# Tuning a minibinder against the lichenan-specific phosphotransferase enzyme IIA component

The starting design was a helical minibinder of 88 residues that laid its second and third helices against its target, the lichenan-specific phosphotransferase enzyme IIA component. All structures and outcomes were computed rather than measured, with each effect judged by comparing modelled interfaces.

Target sequence: MMTTAEQIPFQLILNSGNARSFAMEALQFAKQGKMAEADEAMAKAKEAINEAHHFQTELIQSEARGEKTEISVLLIHAQDHLMNAITVKELAAEFIDLYKKLEAKGE

Starting binder sequence: SQAELDALIDLYAKEAIRLLKRKAKTASKEDAKKYRARAKILEEGGPQVKPANTRDGKKGYVEFIILFALKAGDQRLARKATRLFNAL

Folding the sequences together gives this model.
């Protein structure tokens, strides 16, 4: 039973971590004017968010069916990682749009 | 260097996997299932497997090395992995 309790938090933390790193990498590429690389890194961030969200959706659907999920500090910690990754990705996308506009004006 | 930190991740993951498998051999049937499942998590999610390729992915993976070392009672491995986590 502990195997299920730890597997989902593991996948949430791992995929959220990858997403956050890819989003920050994309931001750094945009700062350097490397907009194609920024877009590629954002695509990877989106893919990692989708993978993490898949596991989150499984938890929600399980609870909707009346199945109880044991709440632990580990699961709460994993949820924080997911929310942080989503927020960072959204903000990075806005900053990338700003850098694209600044570069277009400086041409 | 990042190559040195990556090598330490692999080393400590292998140490944790061996520890968990040893604990499974002497545990109750119920606890042995837990130790084997934790070892499997580390085996399938590690740096040799795609998802741990980023800084924050590596930090997340090492966090589970720390957790599983603590659950298996190995304070020394947990402290080593914590220093690695802080260096990433």
């Amino acid at each position: 039973m502990m195997t299920t309790a730890e597997q989902i938090p593991f996948q949430l933390i791992l995929n959220s971590g990858n997403a956050r790193s890819f989003a920050m990498e994309a931001l750094q590429f945009a700062k350097q004017g490397k907009m194609a690389e920024a877009d590629e890194a954002m695509a990877k961030a989106k893919e990692a968010i989708n993978e993490a969200h898949h596991f989150q959706t499984e938890l929600i659907q399980s609870e909707a069916r009346g199945e109880k999920t044991e709440i632990s500090v580990l699961l709460i910690h994993a949820q924080d990682h997911l929310m942080n990754a989503i927020t960072v990705k959204e903000l990075a996308a806005e900053f990338i749009d700003l850098y694209k506009k600044l570069e277009a004006k400086g041409e | 260097s990042q190559a040195e930190l990556d090598a330490l991740i692999d080393l400590y993951a292998k140490e944790a996997i061996r520890l968990l498998k040893r604990k499974a051999k002497t545990a109750s049937k119920e606890d042995a299932k837990k130790y084997r499942a934790r070892a499997k998590i580390l085996e399938e999610g590690g740096p040799q497997v795609k998802p741990a390729n980023t800084r924050d992915g590596k930090k997340g993976y090492v966090e589970f090395i720390i957790l599983f070392a603590l659950k298996a009672g190995d304070q020394r491995l947990a402290r080593k992995a914590t220093r690695l986590f802080n260096a990433l």

Binder residues Ile41, Tyr61, Phe64 and Leu67 covered a hydrophobic patch formed by the target's Pro9, Phe10, Ile13 and Leu74. On one side, binder Arg38 and Lys71 made salt bridges with target Glu6. On the other, binder Thr54 and Asp56 met the target's polar Asn18, Arg20 and Ser21.

Each design below changed the parent sequence, meaning the best binder up to that point.

## 1. Ala52 to Gly

Binder Ala52, in helix 2, only grazed target Leu14 and Asn18. With Gly there, predicted binding was about the same, and the parent sequence was kept. Gly52 made no lasting contact, suggesting that the lost methyl group had contributed little.

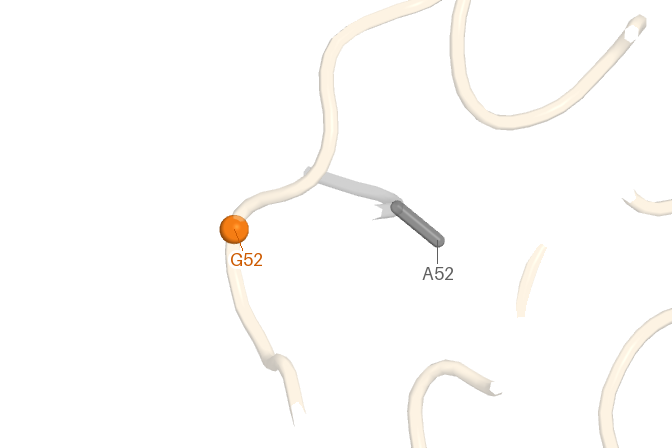
Ala52 to Gly, with the old binder laid onto the new pose, the old side chain gray and the new residue orange; target residues, blue in close-ups, are too distant to appear. Dashes in these pictures mark polar contacts in a single prediction; the text counts only contacts that most of the models share.

## 2. Ala37 to Ser, Arg55 to Lys and Glu63 to Ile

Binder Ala37, in helix 2, rested on target Thr3. In helix 3, Arg55 lay near the like-charged target Arg20, while Glu63 touched and hydrogen-bonded to target His77. The design was predicted to bind far worse and was dropped. It could not be placed reliably on the target. Ile cannot make the side-chain hydrogen bond to His77, a possible cause, but the changes were not separated here.

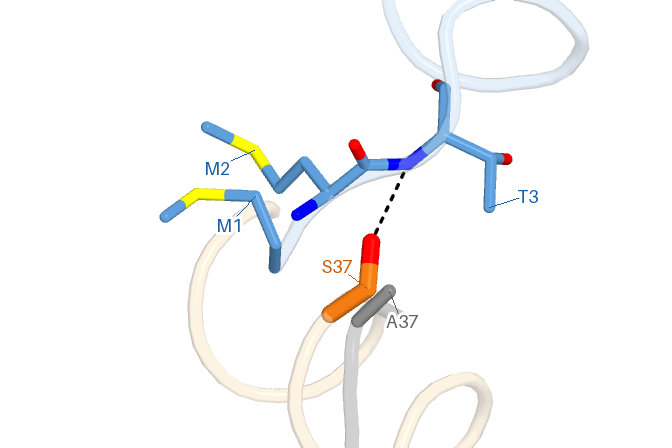
Ala37 to Ser, with target Met1, Met2 and Thr3.

## 3. Gly60 to Ala

Binder Gly60, in helix 3, just reached target Ile13. Changing it to Ala was predicted to boost binding, and Ala60 entered the parent sequence. The new methyl group nestled against target Ile13 and Leu14, although binder Glu63 lost its packing against target His77. Ala probably filled a small hydrophobic gap, and may also have steadied the helix.

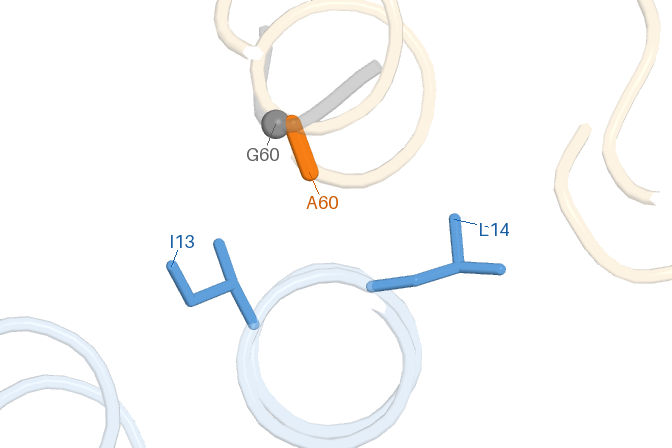
Gly60 to Ala, with target Ile13 and Leu14.

## 4. Thr82 to Ile

Binder Thr82, in helix 4, had no persistent contact with the target. The Ile design was predicted to bind more weakly and was set aside. Ile82 made no such contact either, so the interface does not explain the result.

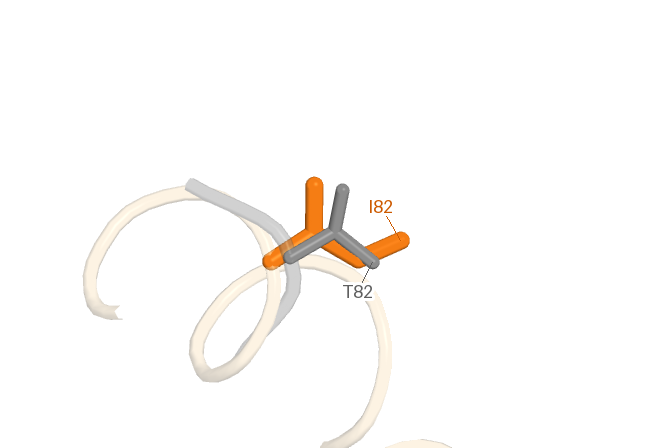
Thr82 to Ile, with no target residue near enough to draw.

## 5. Ala60 to Ile

Binder Ala60 sat against target Ile13 and Leu14. Replacing it with Ile was predicted to diminish binding, so Ala stayed. Ile60 touched the same residues, and binder Gln48 gained contacts with target Gln11 and Leu14. However, binder Glu63 lost its hydrogen bond to target His77, and binder Phe64 left target Pro9. The branched side chain probably overfilled a space suited to a methyl group and shifted the helix.

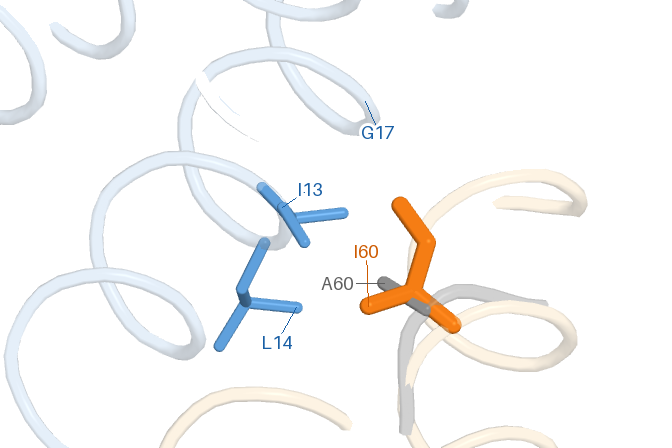
Ala60 to Ile, with target Ile13, Leu14 and Gly17.

## 6. Lys29 to Pro and Asp56 to Glu

Binder Lys29, in helix 2, had no regular partner on the target. Asp56, in helix 3, lay against target Gly17 and Ser21, hydrogen-bonded to Ser21 and formed a salt bridge with Arg20. This design was predicted to bind worse, and neither change was kept.

Glu56 retained the packing and a backbone hydrogen bond, but lost the salt bridge and the other hydrogen bonding to Ser21. Its extra methylene may have carried the carboxylate out of position. Pro29 remained off the interface, but proline can disturb a helix and may share the blame.

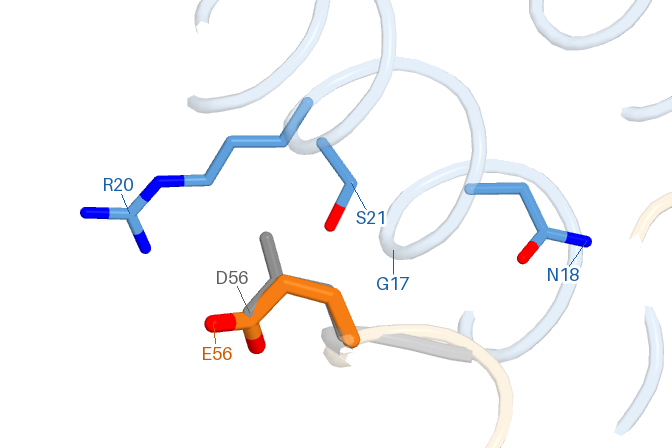
Asp56 to Glu, with target Gly17, Asn18, Arg20 and Ser21.

## 7. Ala52 to Gly, Phe68 to Tyr and Lys71 to His

Binder Ala52 brushed target Asn18. In helix 3, Phe68 leaned on target Glu6, with which Lys71 formed a salt bridge. Together the changes were predicted to diminish binding sharply, and they were discarded. Gly52 only skimmed target Phe22, Tyr68 scarcely reached Glu6, and His71 had no stable contact. Since Gly52 alone had been neutral in design 1, the weakened hold on Glu6 is the likelier cause.

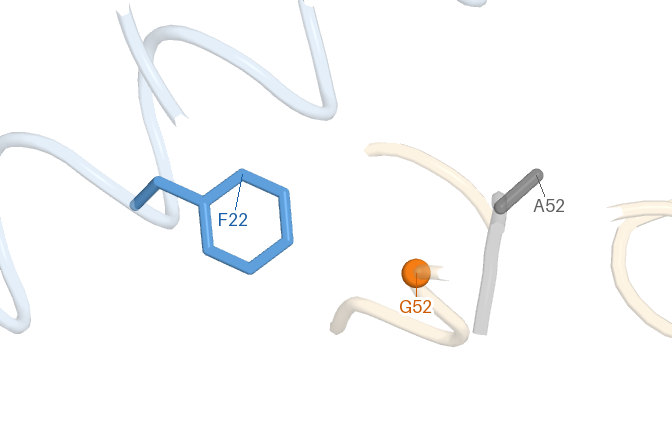
Ala52 to Gly, with target Phe22 and the old binder laid onto the new pose.

## 8. Thr54 to His

Binder Thr54, in the loop between helices 2 and 3, hydrogen-bonded to target Asn18 and fitted against Asn18, Ser21 and Phe22. With His, the design was predicted to bind far more weakly, so Thr remained. His54 still touched Asn18 and Phe22 but lost the hydrogen bond and the Ser21 contact. Packing also disappeared between binder Asp56 and target Ser21, and between binder Ala60 and target Leu14. The larger ring probably pried this end of the interface apart.

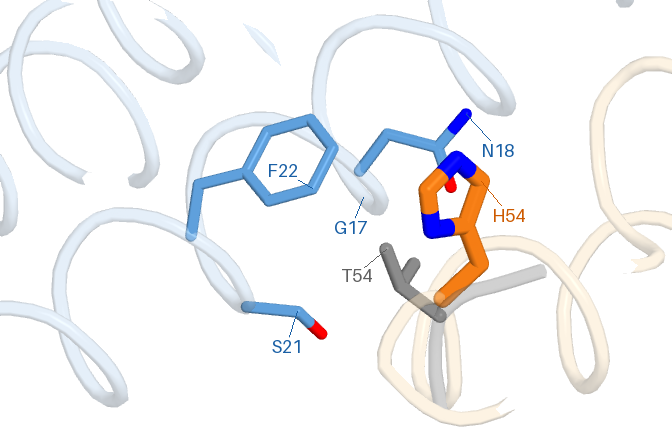
Thr54 to His, with target Gly17, Asn18, Ser21 and Phe22.

## 9. Phe64 to Met

Binder Phe64, in helix 3, lay among target Pro9, Phe10, Ile13 and Leu74. Met was predicted to diminish binding greatly and was not adopted. It kept Phe10 and Leu74 and reached target Glu6, but gave up Pro9 and Ile13. A slender, flexible chain apparently could not fill this patch as the broad ring had.

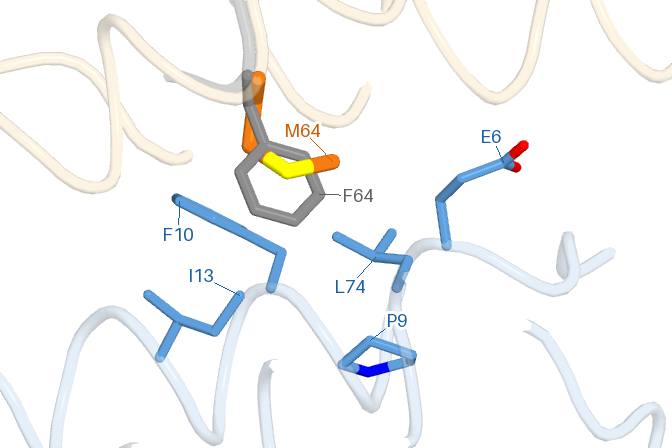
Phe64 to Met, with target Glu6, Pro9, Phe10, Ile13 and Leu74.

## 10. Ile41 to Tyr

Binder Ile41, in helix 2, pressed against target Glu6, Gln7 and Phe10. The Tyr design was predicted to bind much worse, leaving the parent sequence unchanged. No dependable arrangement of the complex emerged, so its contacts are unknown. The long ring and its hydroxyl may not have fitted the space occupied by Ile.

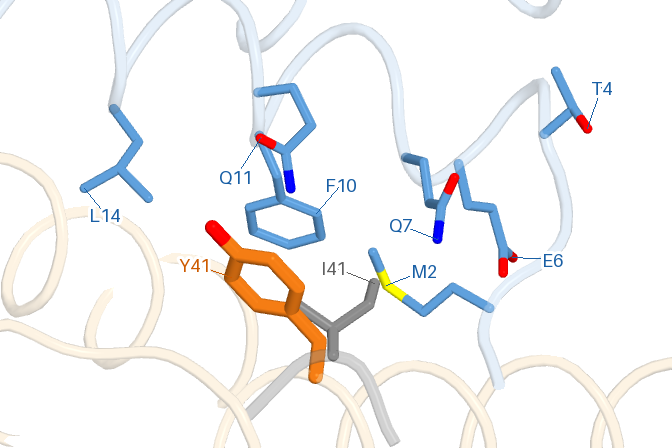
Ile41 to Tyr, with target residues including Glu6, Gln7 and Phe10.

## 11. Gln2 to Ser and Leu70 to Glu

Neither binder Gln2, in helix 1, nor Leu70, in helix 3, touched the target consistently. The design was predicted to bind more tightly and became the parent sequence. Ser2 and Glu70 also stayed off the interface, so contacts offer no explanation, and neither change can be credited alone.

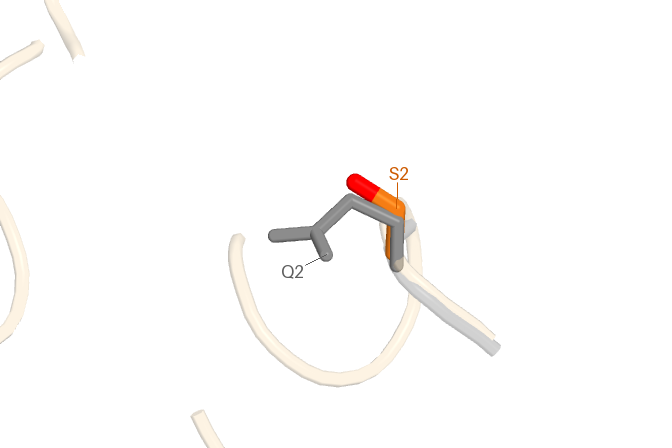
Gln2 to Ser, with no target residue in drawing range.

## 12. Ala37 to Ser

Binder Ala37 now rested on target Thr4. Changing it to Ser left predicted binding essentially level, and Ala was retained. Ser37 only grazed target Thr3, so the packing here seemed dispensable. This also points toward the changes at 55 or 63 as the trouble in design 2, although the parent sequence differed.

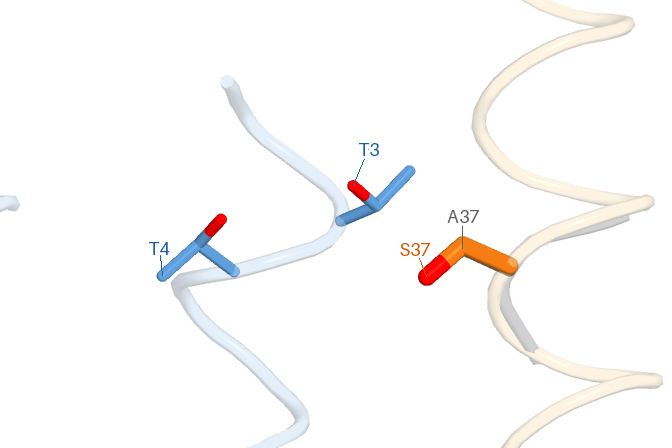
Ala37 to Ser, with target Thr3 and Thr4.

## 13. Leu11 to Lys

Binder Leu11, in helix 1, made no sustained target contact. The Lys design was predicted to bind about equally well and was not carried forward. Lys11 likewise found no partner, which probably explains why its charge mattered little.

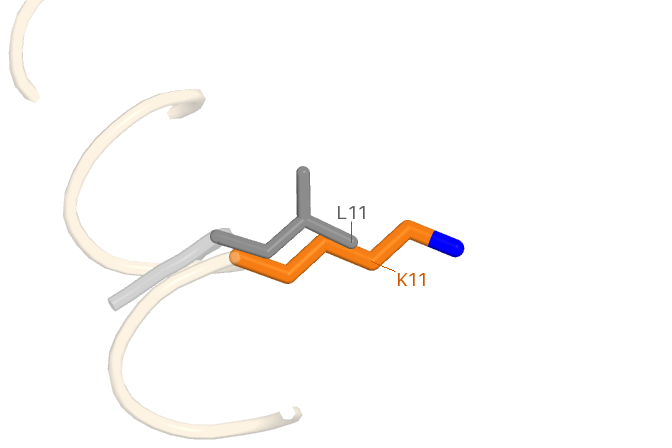
Leu11 to Lys, with no target residue close enough to show.

## 14. Ala52 to Thr and Phe68 to Lys

Binder Ala52 lightly touched target Asn18, and binder Phe68 lay against target Glu6. The pair of changes was predicted to diminish binding severely and was rejected. The binder's placement became uncertain. Lys might have paired with Glu6, but losing the ring's packing may have outweighed any attraction. Branched Thr could also have strained helix 2.

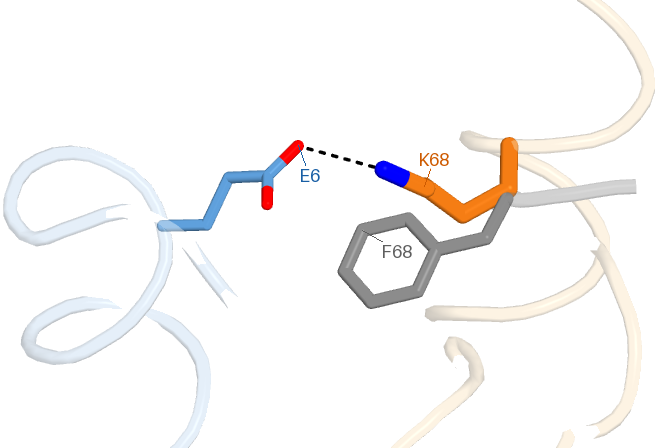
Phe68 to Lys, with target Glu6.

## 15. Ala87 to Lys

Binder Ala87, in helix 4, lay outside the interface. Lys made no appreciable difference to predicted binding, and the parent sequence stood. The longer side chain did not engage the target either, consistent with a tolerant position near the chain's end.

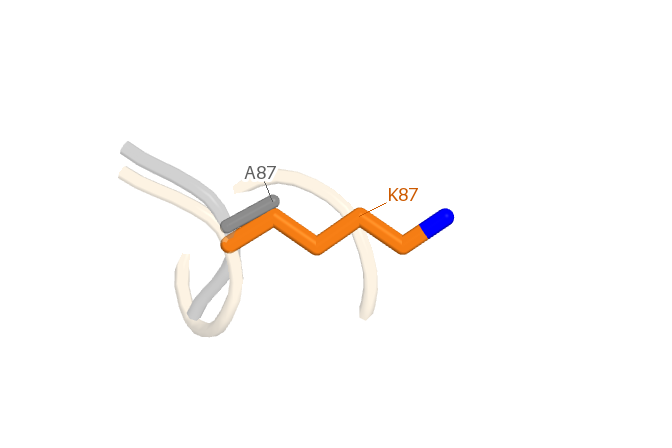
Ala87 to Lys, with the target too distant to draw.

## 16. Asp10 to Ala, Glu15 to Lys and Pro51 to Ala

Binder Asp10 and Glu15, in helix 1, had no lasting target contacts. Nor did Pro51, in helix 2, although its backbone had hydrogen-bonded to target Asn18 in the starting design. This design was predicted to bind far better, and all three changes were kept.

None of the new residues engaged the target, but binder Gln48 gained a hydrogen bond to target Gln11 and packing against Leu14. Removing the nearby proline may have let helix 2 settle, while the other changes made the binder less negative. Their contributions were not isolated, and the same Gln48 contacts had not been enough in design 5.

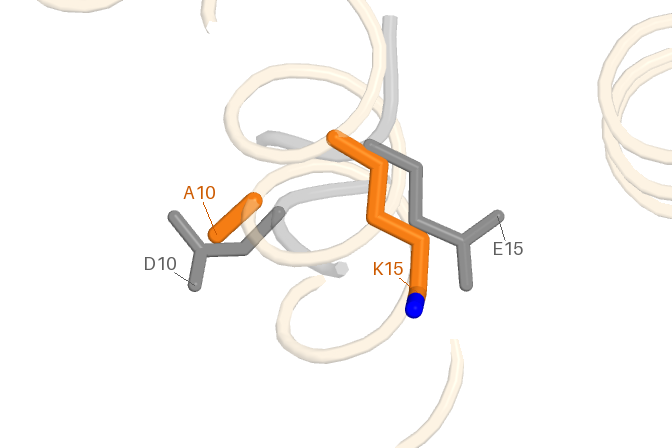
Asp10 to Ala and Glu15 to Lys, with no target residue near enough to appear.

## The resulting binder and what the target favors

Design 16 was the best overall, predicted to bind far more tightly than the start. It carried Gln2 to Ser, Asp10 to Ala, Glu15 to Lys, Pro51 to Ala, Gly60 to Ala and Leu70 to Glu.

Final binder sequence: SSAELDALIALYAKKAIRLLKRKAKTASKEDAKKYRARAKILEEGGPQVKAANTRDGKKAYVEFIILFAEKAGDQRLARKATRLFNAL

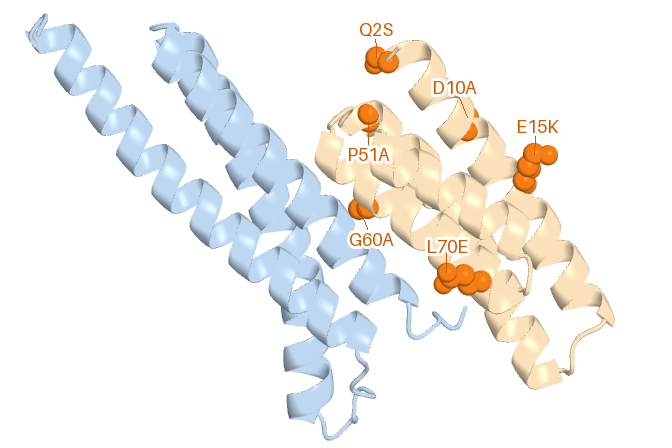
The whole final complex, with the target pale blue, the binder pale orange and side chains that differ from the start as orange spheres.

The predictions favor a closely fitted hydrophobic center around target Phe10 and Ile13. In the binder, this means branched Ile41, aromatic Phe64 and small Ala60, supported by Tyr61 and Leu67, which were never varied. At the polar end, they favor short hydrogen-bonding side chains: Thr54 for target Asn18, and acidic Asp56 for target Arg20 and Ser21. The final model also paired binder Arg38 and Phe68 with target Glu6, binder Gln48 with target Gln11, and binder Glu63 with target His77.

The predictions argue against bulkier residues at binder positions 41 and 54, Gly or Ile at 60, Met at 64 and, for unclear reasons, Ile at 82. Replacing Asp56, Glu63, Phe68 or Lys71 also looks risky, though that evidence comes only from combined changes.